# Design review: a minibinder for a Ruminococcus cyclophilin-like domain-containing protein

The target was a cyclophilin-like domain-containing protein from Ruminococcus.

Target sequence: MAYEAHLTRADLWVYDKEPITFDEVKALTLPDGFEAVENCTFSDGAVSISLGKCAVYTRPDGVKNFLIFGNGAPSFKILSEEDAKPFIKLAELLGAKVQGDDGEIYTHEGVQWE

Starting binder: DRTIEFRPDGGETITYDVDDDDELLVFLILFRPYIDRVRRRARRRGDDDLEERLRNLEELYEIAFDLYLRLIRRKRLLRRRSRRRRRRRR

Structure prediction before any mutation:
């Protein structure tokens, strides 16, 4: 099941009219593990999926997560609160918050529901 | 560009917009049988290289499926907000 969280400065991510841009993220001194990627592509000989611009987080164990730009507030796949931690750090540098699909806010102190 | 390119069996490349849930759904419907054909070939041959390719293909399917669900979820959330606003006007 694909549940996502979003980096947003708006009250609700789904109505964010001034989304964080890739260029804003690219201009940062990125937190450890993050890389700005202009063309995020996944492929096999028969299939190519191109997501365009992404900020990629690589865990110390090599597992990757992708912050995807290009359709409203940038978003990443979230399976647990642990997945949110590096993105909370990134959001702070942007003056933003991490908001799940259902509106909950992920913070260093835990999940806050509205 | 934000696209999926699919070239089954060496035919023409079919291109899908990753921001269009109807196009993503068409891709998913066509891609599943393709993966199933590769799986059947791998089982008949006992081919380790095809088994690794199957893992990669399943990952690609999951990426496309997640993109589709994201778009559907956004549409559902926007519809719920619109209905609540209409009720408040009464």
């Amino acid at each position: 099941m694909a549940y996502e969280a979003h980096l947003t400065r708006a009250d609700l991510w789904v109505y964010d009219k001034e989304p964080i841009t890739f260029d804003e993220v690219k201009a940062l001194t990125l937190p450890d593990g993050f890389e700005a990627v202009e063309n995020c592509t996944f492929s096999d000989g028969a299939v190519s999926i191109s997501l365009g611009k992404c900020a990629v987080y690589t865990r110390p164990d090599g597992v990757k997560n992708f912050l995807i730009f290009g359709n409203g507030a940038p978003s990443f796949k979230i399976l647990s609160e642990e997945d949110a931690k590096p993105f909370i750090k990134l959001a702070e540098l942007l003056g933003a918050k991490v908001q799940g699909d259902d509106g909950e806010i992920y913070t260093h102190e835990g999940v806050q529901w509205e | 560009d934000r696209t999926i390119e699919f070239r089954p069996d060496g035919g023409e490349t079919i291109t899908y917009d990753v921001d269009d849930d109807d196009e993503l759904l068409v891709f998913l419907i066509l891609f599943r049988p393709y993966i199933d054909r590769v799986r059947r070939r791998a089982r008949r041959r006992g081919d380790d290289d095809l088994e690794e390719r199957l893992r990669n293909l399943e990952e690609l399917y999951e990426i496309a499926f997640d993109l589709y669900l994201r778009l559907i979820r956004r549409k559902r959330l926007l519809r719920r907000r619109s209905r609540r606003r209409r009720r408040r006007r009464r």

All structures and binding effects here were computed, and would need experiments to confirm them.

Step 1. Changing binder Glu5 to Arg left predicted affinity about the same, so the starting design remained the parent, the basis for further changes. Both residues, in the binder's first strand, made a backbone-to-backbone hydrogen bond with target Ser48. Such a bond needs no particular side chain, which probably explains why reversing the charge was tolerated.

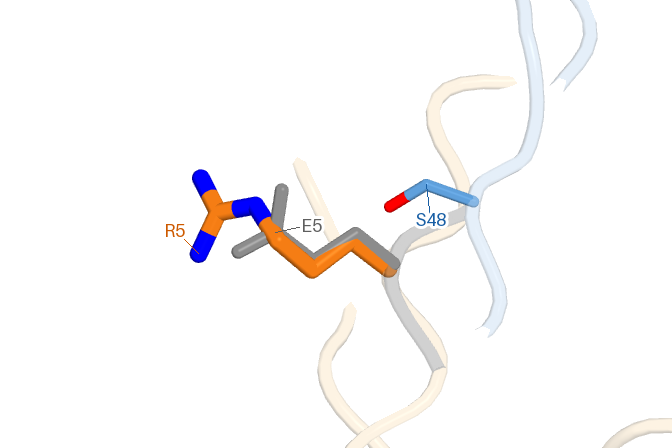
Binder Glu5 to Arg beside target Ser48, with the old side chain gray, the new one orange and the target blue. Dashes in these pictures mark polar contacts in a single prediction; the text goes by what most predictions agree on, which may be fewer bonds.

Step 2. Arg2 to Gln, Phe6 to Lys, Arg53 to Glu and Leu78 to Ile together made the modelled interaction much weaker and were dropped. The variant could not be placed reliably. In the parent, Arg2 hydrogen-bonded to the target backbone at Leu51 and Phe69, Phe6 rested on target Val47, Arg53 formed a salt bridge with target Asp44, and Leu78 covered target Val14 and Tyr15. Putting a charge against Val47 and an acid beside Asp44 were both plausible costs.

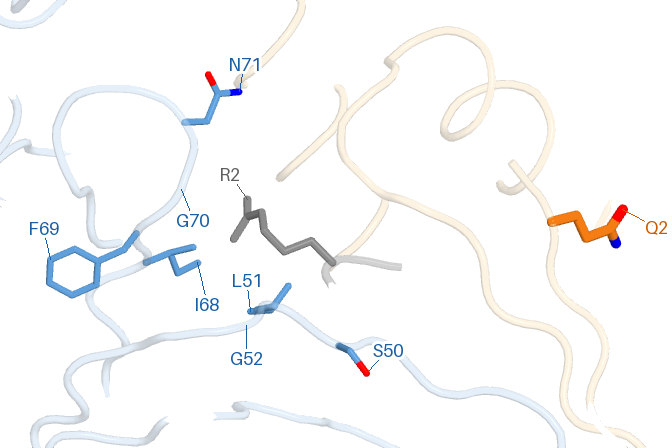
Binder Arg2 to Gln, laid onto the parent's pose, near target Leu51, Phe69 and Gly70.

Step 3. With Asp1 to Glu, Arg2 to Leu, Leu60 to Tyr and Leu78 to Ile, predicted affinity was far lower, and the parent stayed. Leu60, in the binder's second helix, had nestled against target Phe42, Ser43, Asp44, Val47 and Ile49. Tyrosine gained a hydrogen bond to the Ser43 backbone but lost Ile49. Binder Leu2 touched target Leu51 without arginine's hydrogen bonds, Ile78 lost target Tyr15, and Glu1 added a backbone hydrogen bond to target Ser50. The losses apparently outweighed the new bonds.

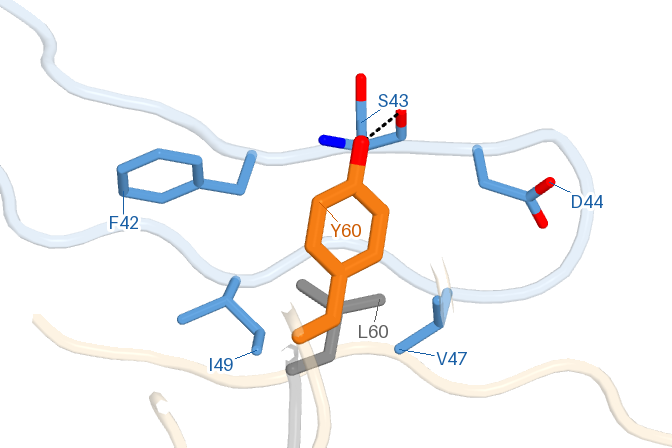
Binder Leu60 to Tyr among target Phe42, Ser43, Asp44, Val47 and Ile49.

Step 4. Leu60 to Pro, on its own, made the modelled interaction much weaker and was discarded. Proline reached only Val47 of the target patch, and binder Arg53 lost its salt bridge with target Asp44, although Phe6 gained contact with target Ala46. Proline is short and disrupts helical hydrogen bonding, so both lost packing and a distorted helix may have contributed.

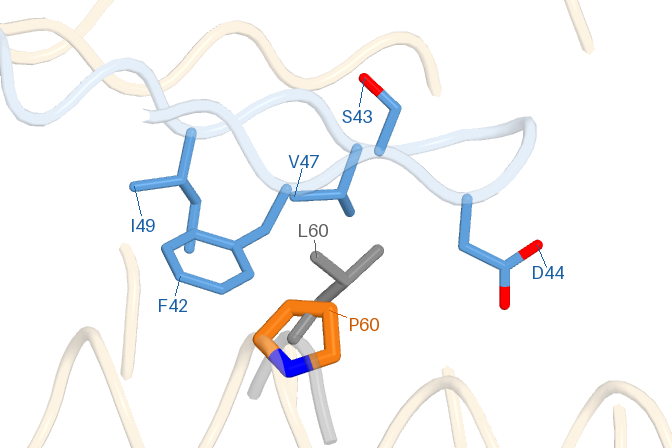
Binder Leu60 to Pro with target Phe42, Val47 and Ile49.

Step 5. Predicted affinity was essentially unchanged by Glu51 to Ala, which was not kept. Neither side chain at this second-helix position made lasting contact with the target, so there was presumably little to gain or lose.

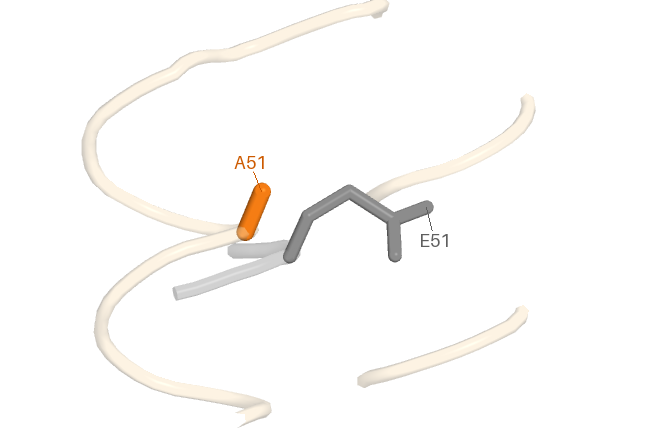
Binder Glu51 to Ala, with no target residue close enough to draw.

Step 6. Leu57 to Asn, Ile63 to Ser, Ala64 to Val and Asp66 to Tyr gave far lower predicted affinity and were set aside. No dependable pose emerged. In the parent's second helix, Leu57 lay against target Asp44, Ile63 against Phe42 and Ile49, and Ala64 grazed Ile49, while Asp66 formed a salt bridge with target Lys77. Removing hydrophobic bulk along with a charge pair could explain the loss, though no single change was isolated.

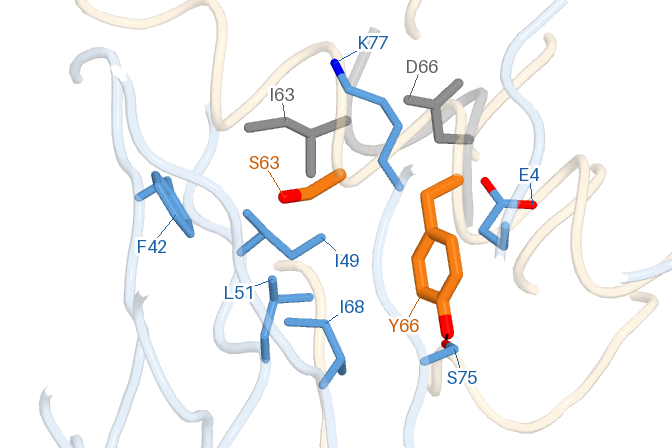
Binder Asp66 to Tyr and Ile63 to Ser near target Phe42, Ile49 and Lys77.

Step 7. Tyr68 to Arg left the modelled interaction much as it was, and the parent was retained. Although this position lay in the binder's second helix, neither residue engaged the target consistently.

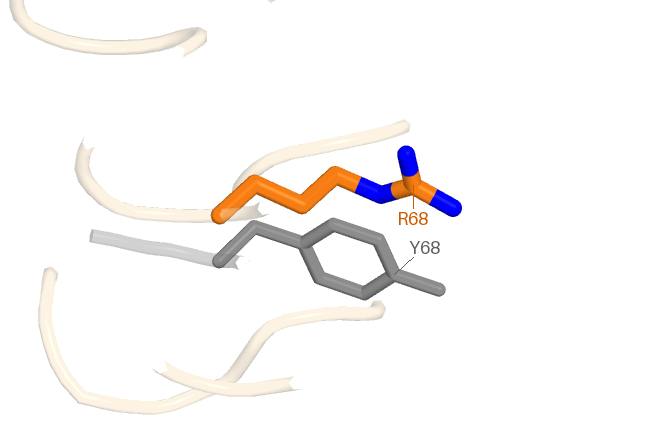
Binder Tyr68 to Arg, with no target residue within drawing range.

Step 8. Combining Asp1 to Arg, Leu69 to Ile, Leu71 to Glu and Arg73 to Ser lowered predicted affinity, so none was kept. Serine lost the salt bridge and packing that Arg73 had made with target Asp101, a plausible cause. Binder position 1 stayed marginal, and Arg2 traded a hydrogen bond to target Leu51 for packing. New contacts, including Ile69 with target Met1 and a hydrogen bond from Glu71 to target Asn71, did not compensate.

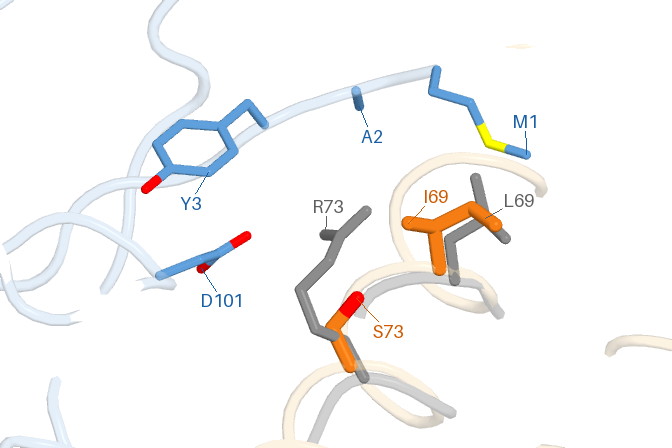
Binder Arg73 to Ser and Leu69 to Ile near target Met1, Ala2 and Asp101.

Step 9. The modelled interaction became much weaker with Ile4 to Leu, Val18 to Glu, Leu60 to Glu and Arg74 to Tyr, and all were dropped. The variant's placement was uncertain. In the parent, Ile4 contacted target Ile49, Val18 brushed Ser50, and Arg74 hydrogen-bonded to the backbone of target Asn71. Glu60 was a likely liability, since it would bring a negative charge to a largely hydrophobic patch beside target Asp44.

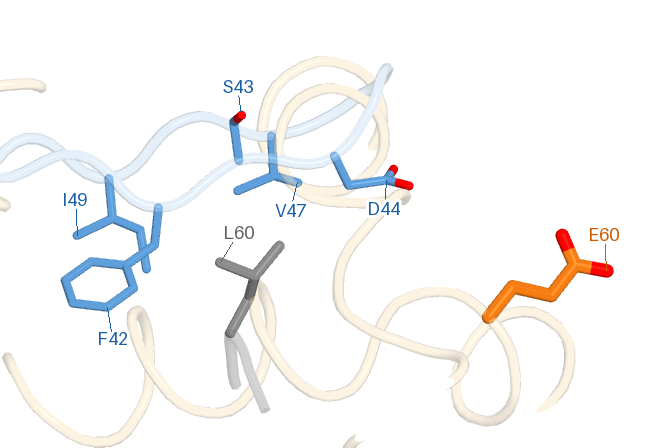
Binder Leu60 to Glu, laid onto the parent's pose, near target Phe42, Asp44, Val47 and Ile49.

Step 10. Arg53 to His made little difference to predicted affinity and was not adopted. Histidine replaced the salt bridge to target Asp44 with a hydrogen bond, while binder Asn56 took over from Leu57 in touching that residue. A polar partner appeared sufficient here, without a full charge.

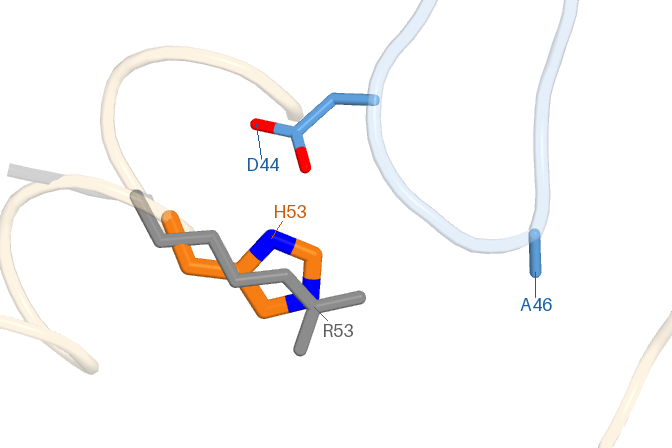
Binder Arg53 to His beside target Asp44 and Ala46.

Step 11. After Arg7 to Lys, Leu60 to Arg, Leu67 to Phe and Arg81 to Glu, predicted affinity was much lower, and the parent stood. Each new residue kept its predecessor's target partners, including Ala46 for Lys7, Leu51 for Phe67 and Tyr15 for Glu81. Arg60 even added a hydrogen bond to the target Ser43 backbone. However, binder Phe27 lost target Val47, Arg53 lost packing against Asp44, and Arg2 lost its bond to Leu51. These shifts hardly explained so large a drop, but burying a charge at position 60 may have been costly.

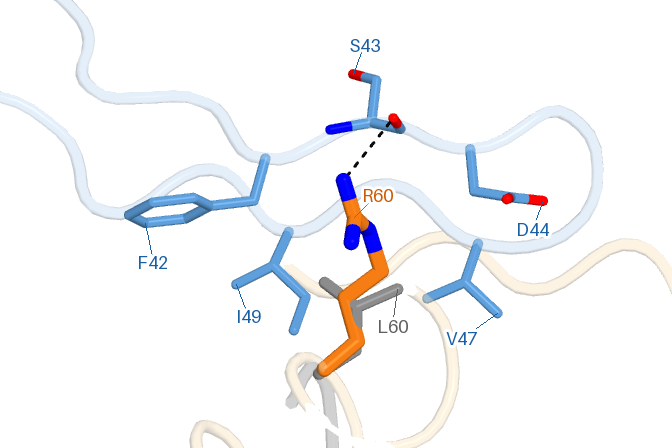
Binder Leu60 to Arg among target Phe42, Ser43, Asp44, Val47 and Ile49.

Step 12. Phe31 to Leu, Leu60 to Lys, Leu69 to Ile and Arg73 to His weakened the modelled interaction and were not carried forward. The smaller Leu31, in the binder's first helix, only grazed target Val47, and His73 made a hydrogen bond to target Asp101 in place of the salt bridge. Ile69 remained peripheral. Lys60 kept the hydrophobic contacts and paired with target Asp44, yet that added salt bridge did not rescue the combination.

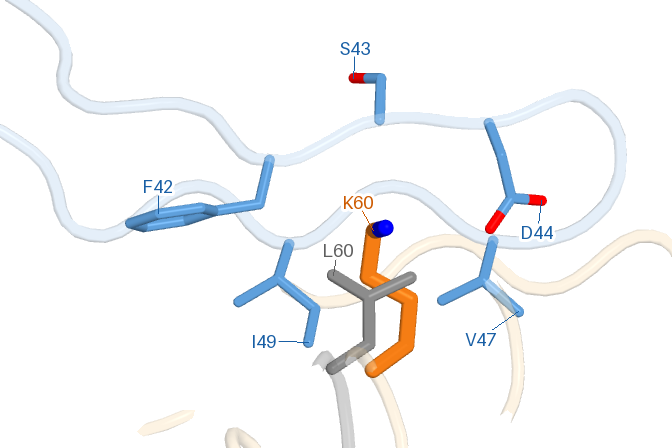
Binder Leu60 to Lys with target Phe42, Asp44, Val47 and Ile49.

Step 13. Predicted affinity held roughly level with Leu78 to Phe, so the parent kept leucine. Near the end of the second helix, phenylalanine retained target Val14 but lost Tyr15, suggesting that this Tyr15 contact was dispensable.

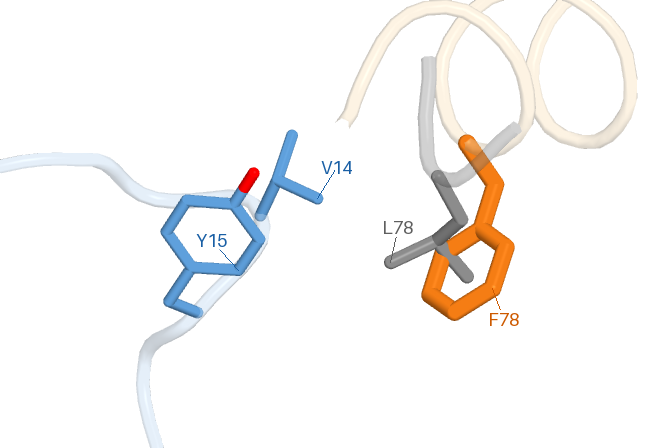
Binder Leu78 to Phe beside target Val14 and Tyr15.

Step 14. Leu69 to Gly made the modelled interaction stronger, and this variant became the parent. Leucine had only skimmed target Met1 and Ala2, and glycine skimmed Met1 alone. Nearby, binder Phe65 gained packing against Met1 and Asp66 gained a hydrogen bond to the Ala2 backbone. Glycine usually destabilizes helices, but removing the side chain may have let the target's N-terminus settle against these neighbors.

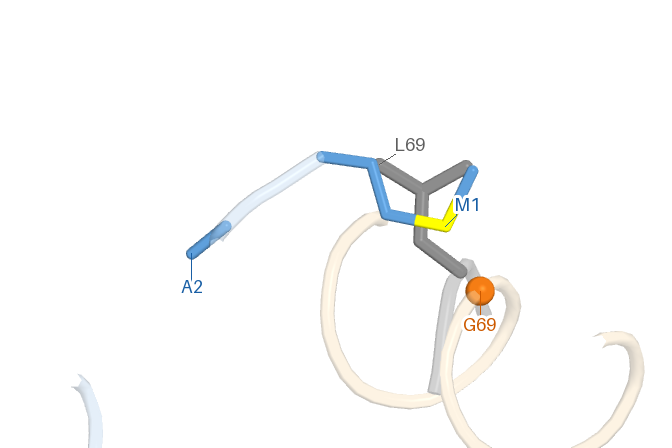
Binder Leu69 to Gly near target Met1 and Ala2.

Step 15. Changing Leu71 to Arg lowered predicted affinity, leaving the Gly69 design as the parent. Both residues made only glancing contact with target Asn71, and binder Arg70 actually gained a hydrogen bond to target Ser75. The contacts did not explain the decline.

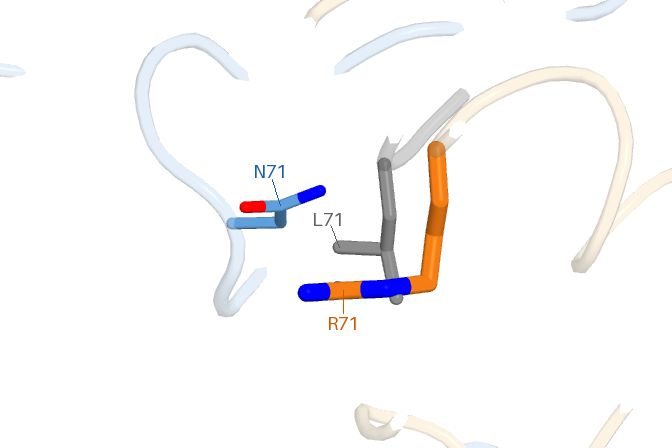
Binder Leu71 to Arg beside target Asn71.

Step 16. With Arg84 to Tyr, the modelled interaction stayed about as strong, and the change was not kept. Neither residue, in the binder's C-terminal tail, found a consistent partner on the target.

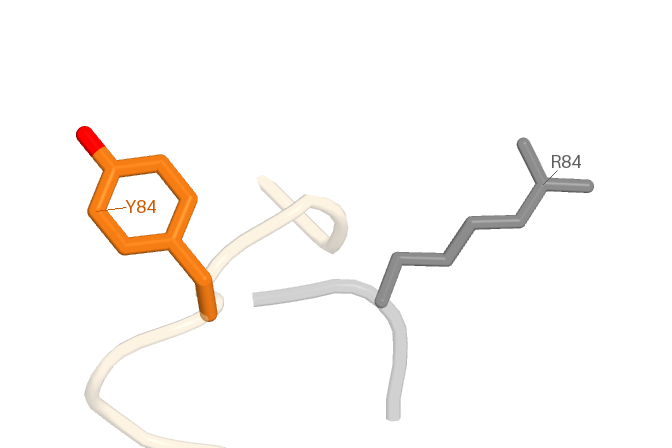
Binder Arg84 to Tyr, with the parent laid onto the new pose and no target residue close enough to draw.

Step 17. Glu5 to Arg, Arg70 to Ala, Arg83 to Pro and Arg84 to Tyr together raised predicted affinity, and all four entered the new parent. Two previously unengaged tail positions now met the target: Pro83 rested on Tyr15, while Tyr84 lay against Leu12, Asp102 and Gly103 and hydrogen-bonded to the Asp101 backbone. Binder Arg5 kept the strand pairing, and Ala70 gave up a salt bridge with target Glu4. Since Arg5 and Tyr84 had each been neutral alone, proline may have stiffened the tail and positioned the tyrosine, though neither Pro83 nor Ala70 was tested separately.

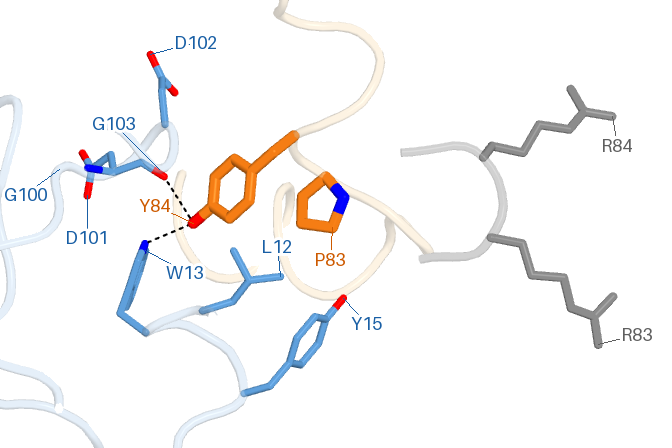
Binder Arg84 to Tyr and Arg83 to Pro near target Leu12, Tyr15, Asp101, Asp102 and Gly103, with the parent laid onto the new pose.

Step 18. Arg74 to Lys left predicted affinity about where it was, and the parent was retained. In this parent, Arg74 only brushed target Trp13 and Asn71. Lysine packed against Trp13 and hydrogen-bonded to Asn71, while binder Arg73 gained a salt bridge with target Asp102. These largely polar gains may have been offset by the cost of shedding water.

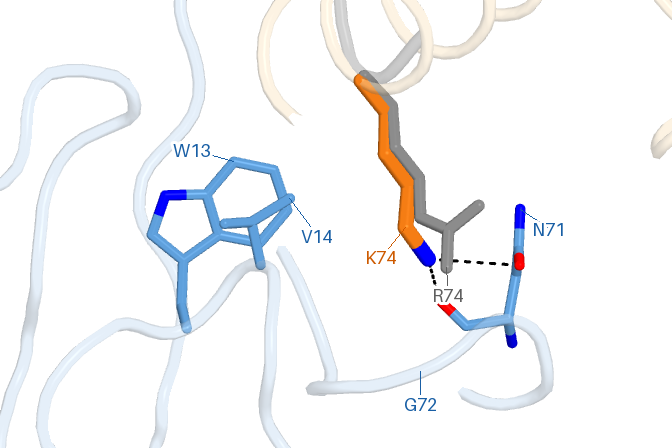
Binder Arg74 to Lys near target Trp13 and Asn71.

The best design overall came from step 17. It carried Glu5 to Arg, Leu69 to Gly, Arg70 to Ala, Arg83 to Pro and Arg84 to Tyr, with a confidently modelled interface and higher predicted affinity than the starting binder.

Final binder: DRTIRFRPDGGETITYDVDDDDELLVFLILFRPYIDRVRRRARRRGDDDLEERLRNLEELYEIAFDLYGALIRRKRLLRRRSPYRRRRRR

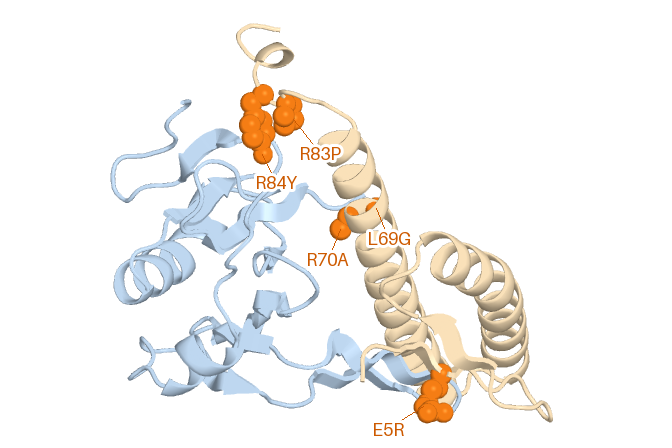
The whole final complex, with the target pale blue, the binder pale orange and the side chains that differ from the start as orange spheres.

The predictions favored a binder that paired its backbone at positions 3, 5 and 7 with target Ser50, Ser48 and Ala46, and covered target Phe42, Val47, Ile49 and Leu51 with hydrophobic side chains. Leu60 was central, supported by Ile4, Phe6, Phe27, Phe31, Ile63 and Leu67. Every variant replacing Leu60 had lower predicted affinity, although only proline was tested alone.

Around that core, the favored designs offered arginine or histidine at position 53 to target Asp44, Asp66 to target Lys77, and Arg73 to target Asp101. The modelled gains came from glycine at position 69, beside the target's N-terminus, and from the combination that brought Pro83 and Tyr84 against target Tyr15 and Leu12. Binder positions 5, 51 and 68 tolerated the substitutions tried. The predictions argued against proline at position 60 and arginine at 71 and, less directly, against putting charges into the hydrophobic core or trading its packing for extra polar contacts.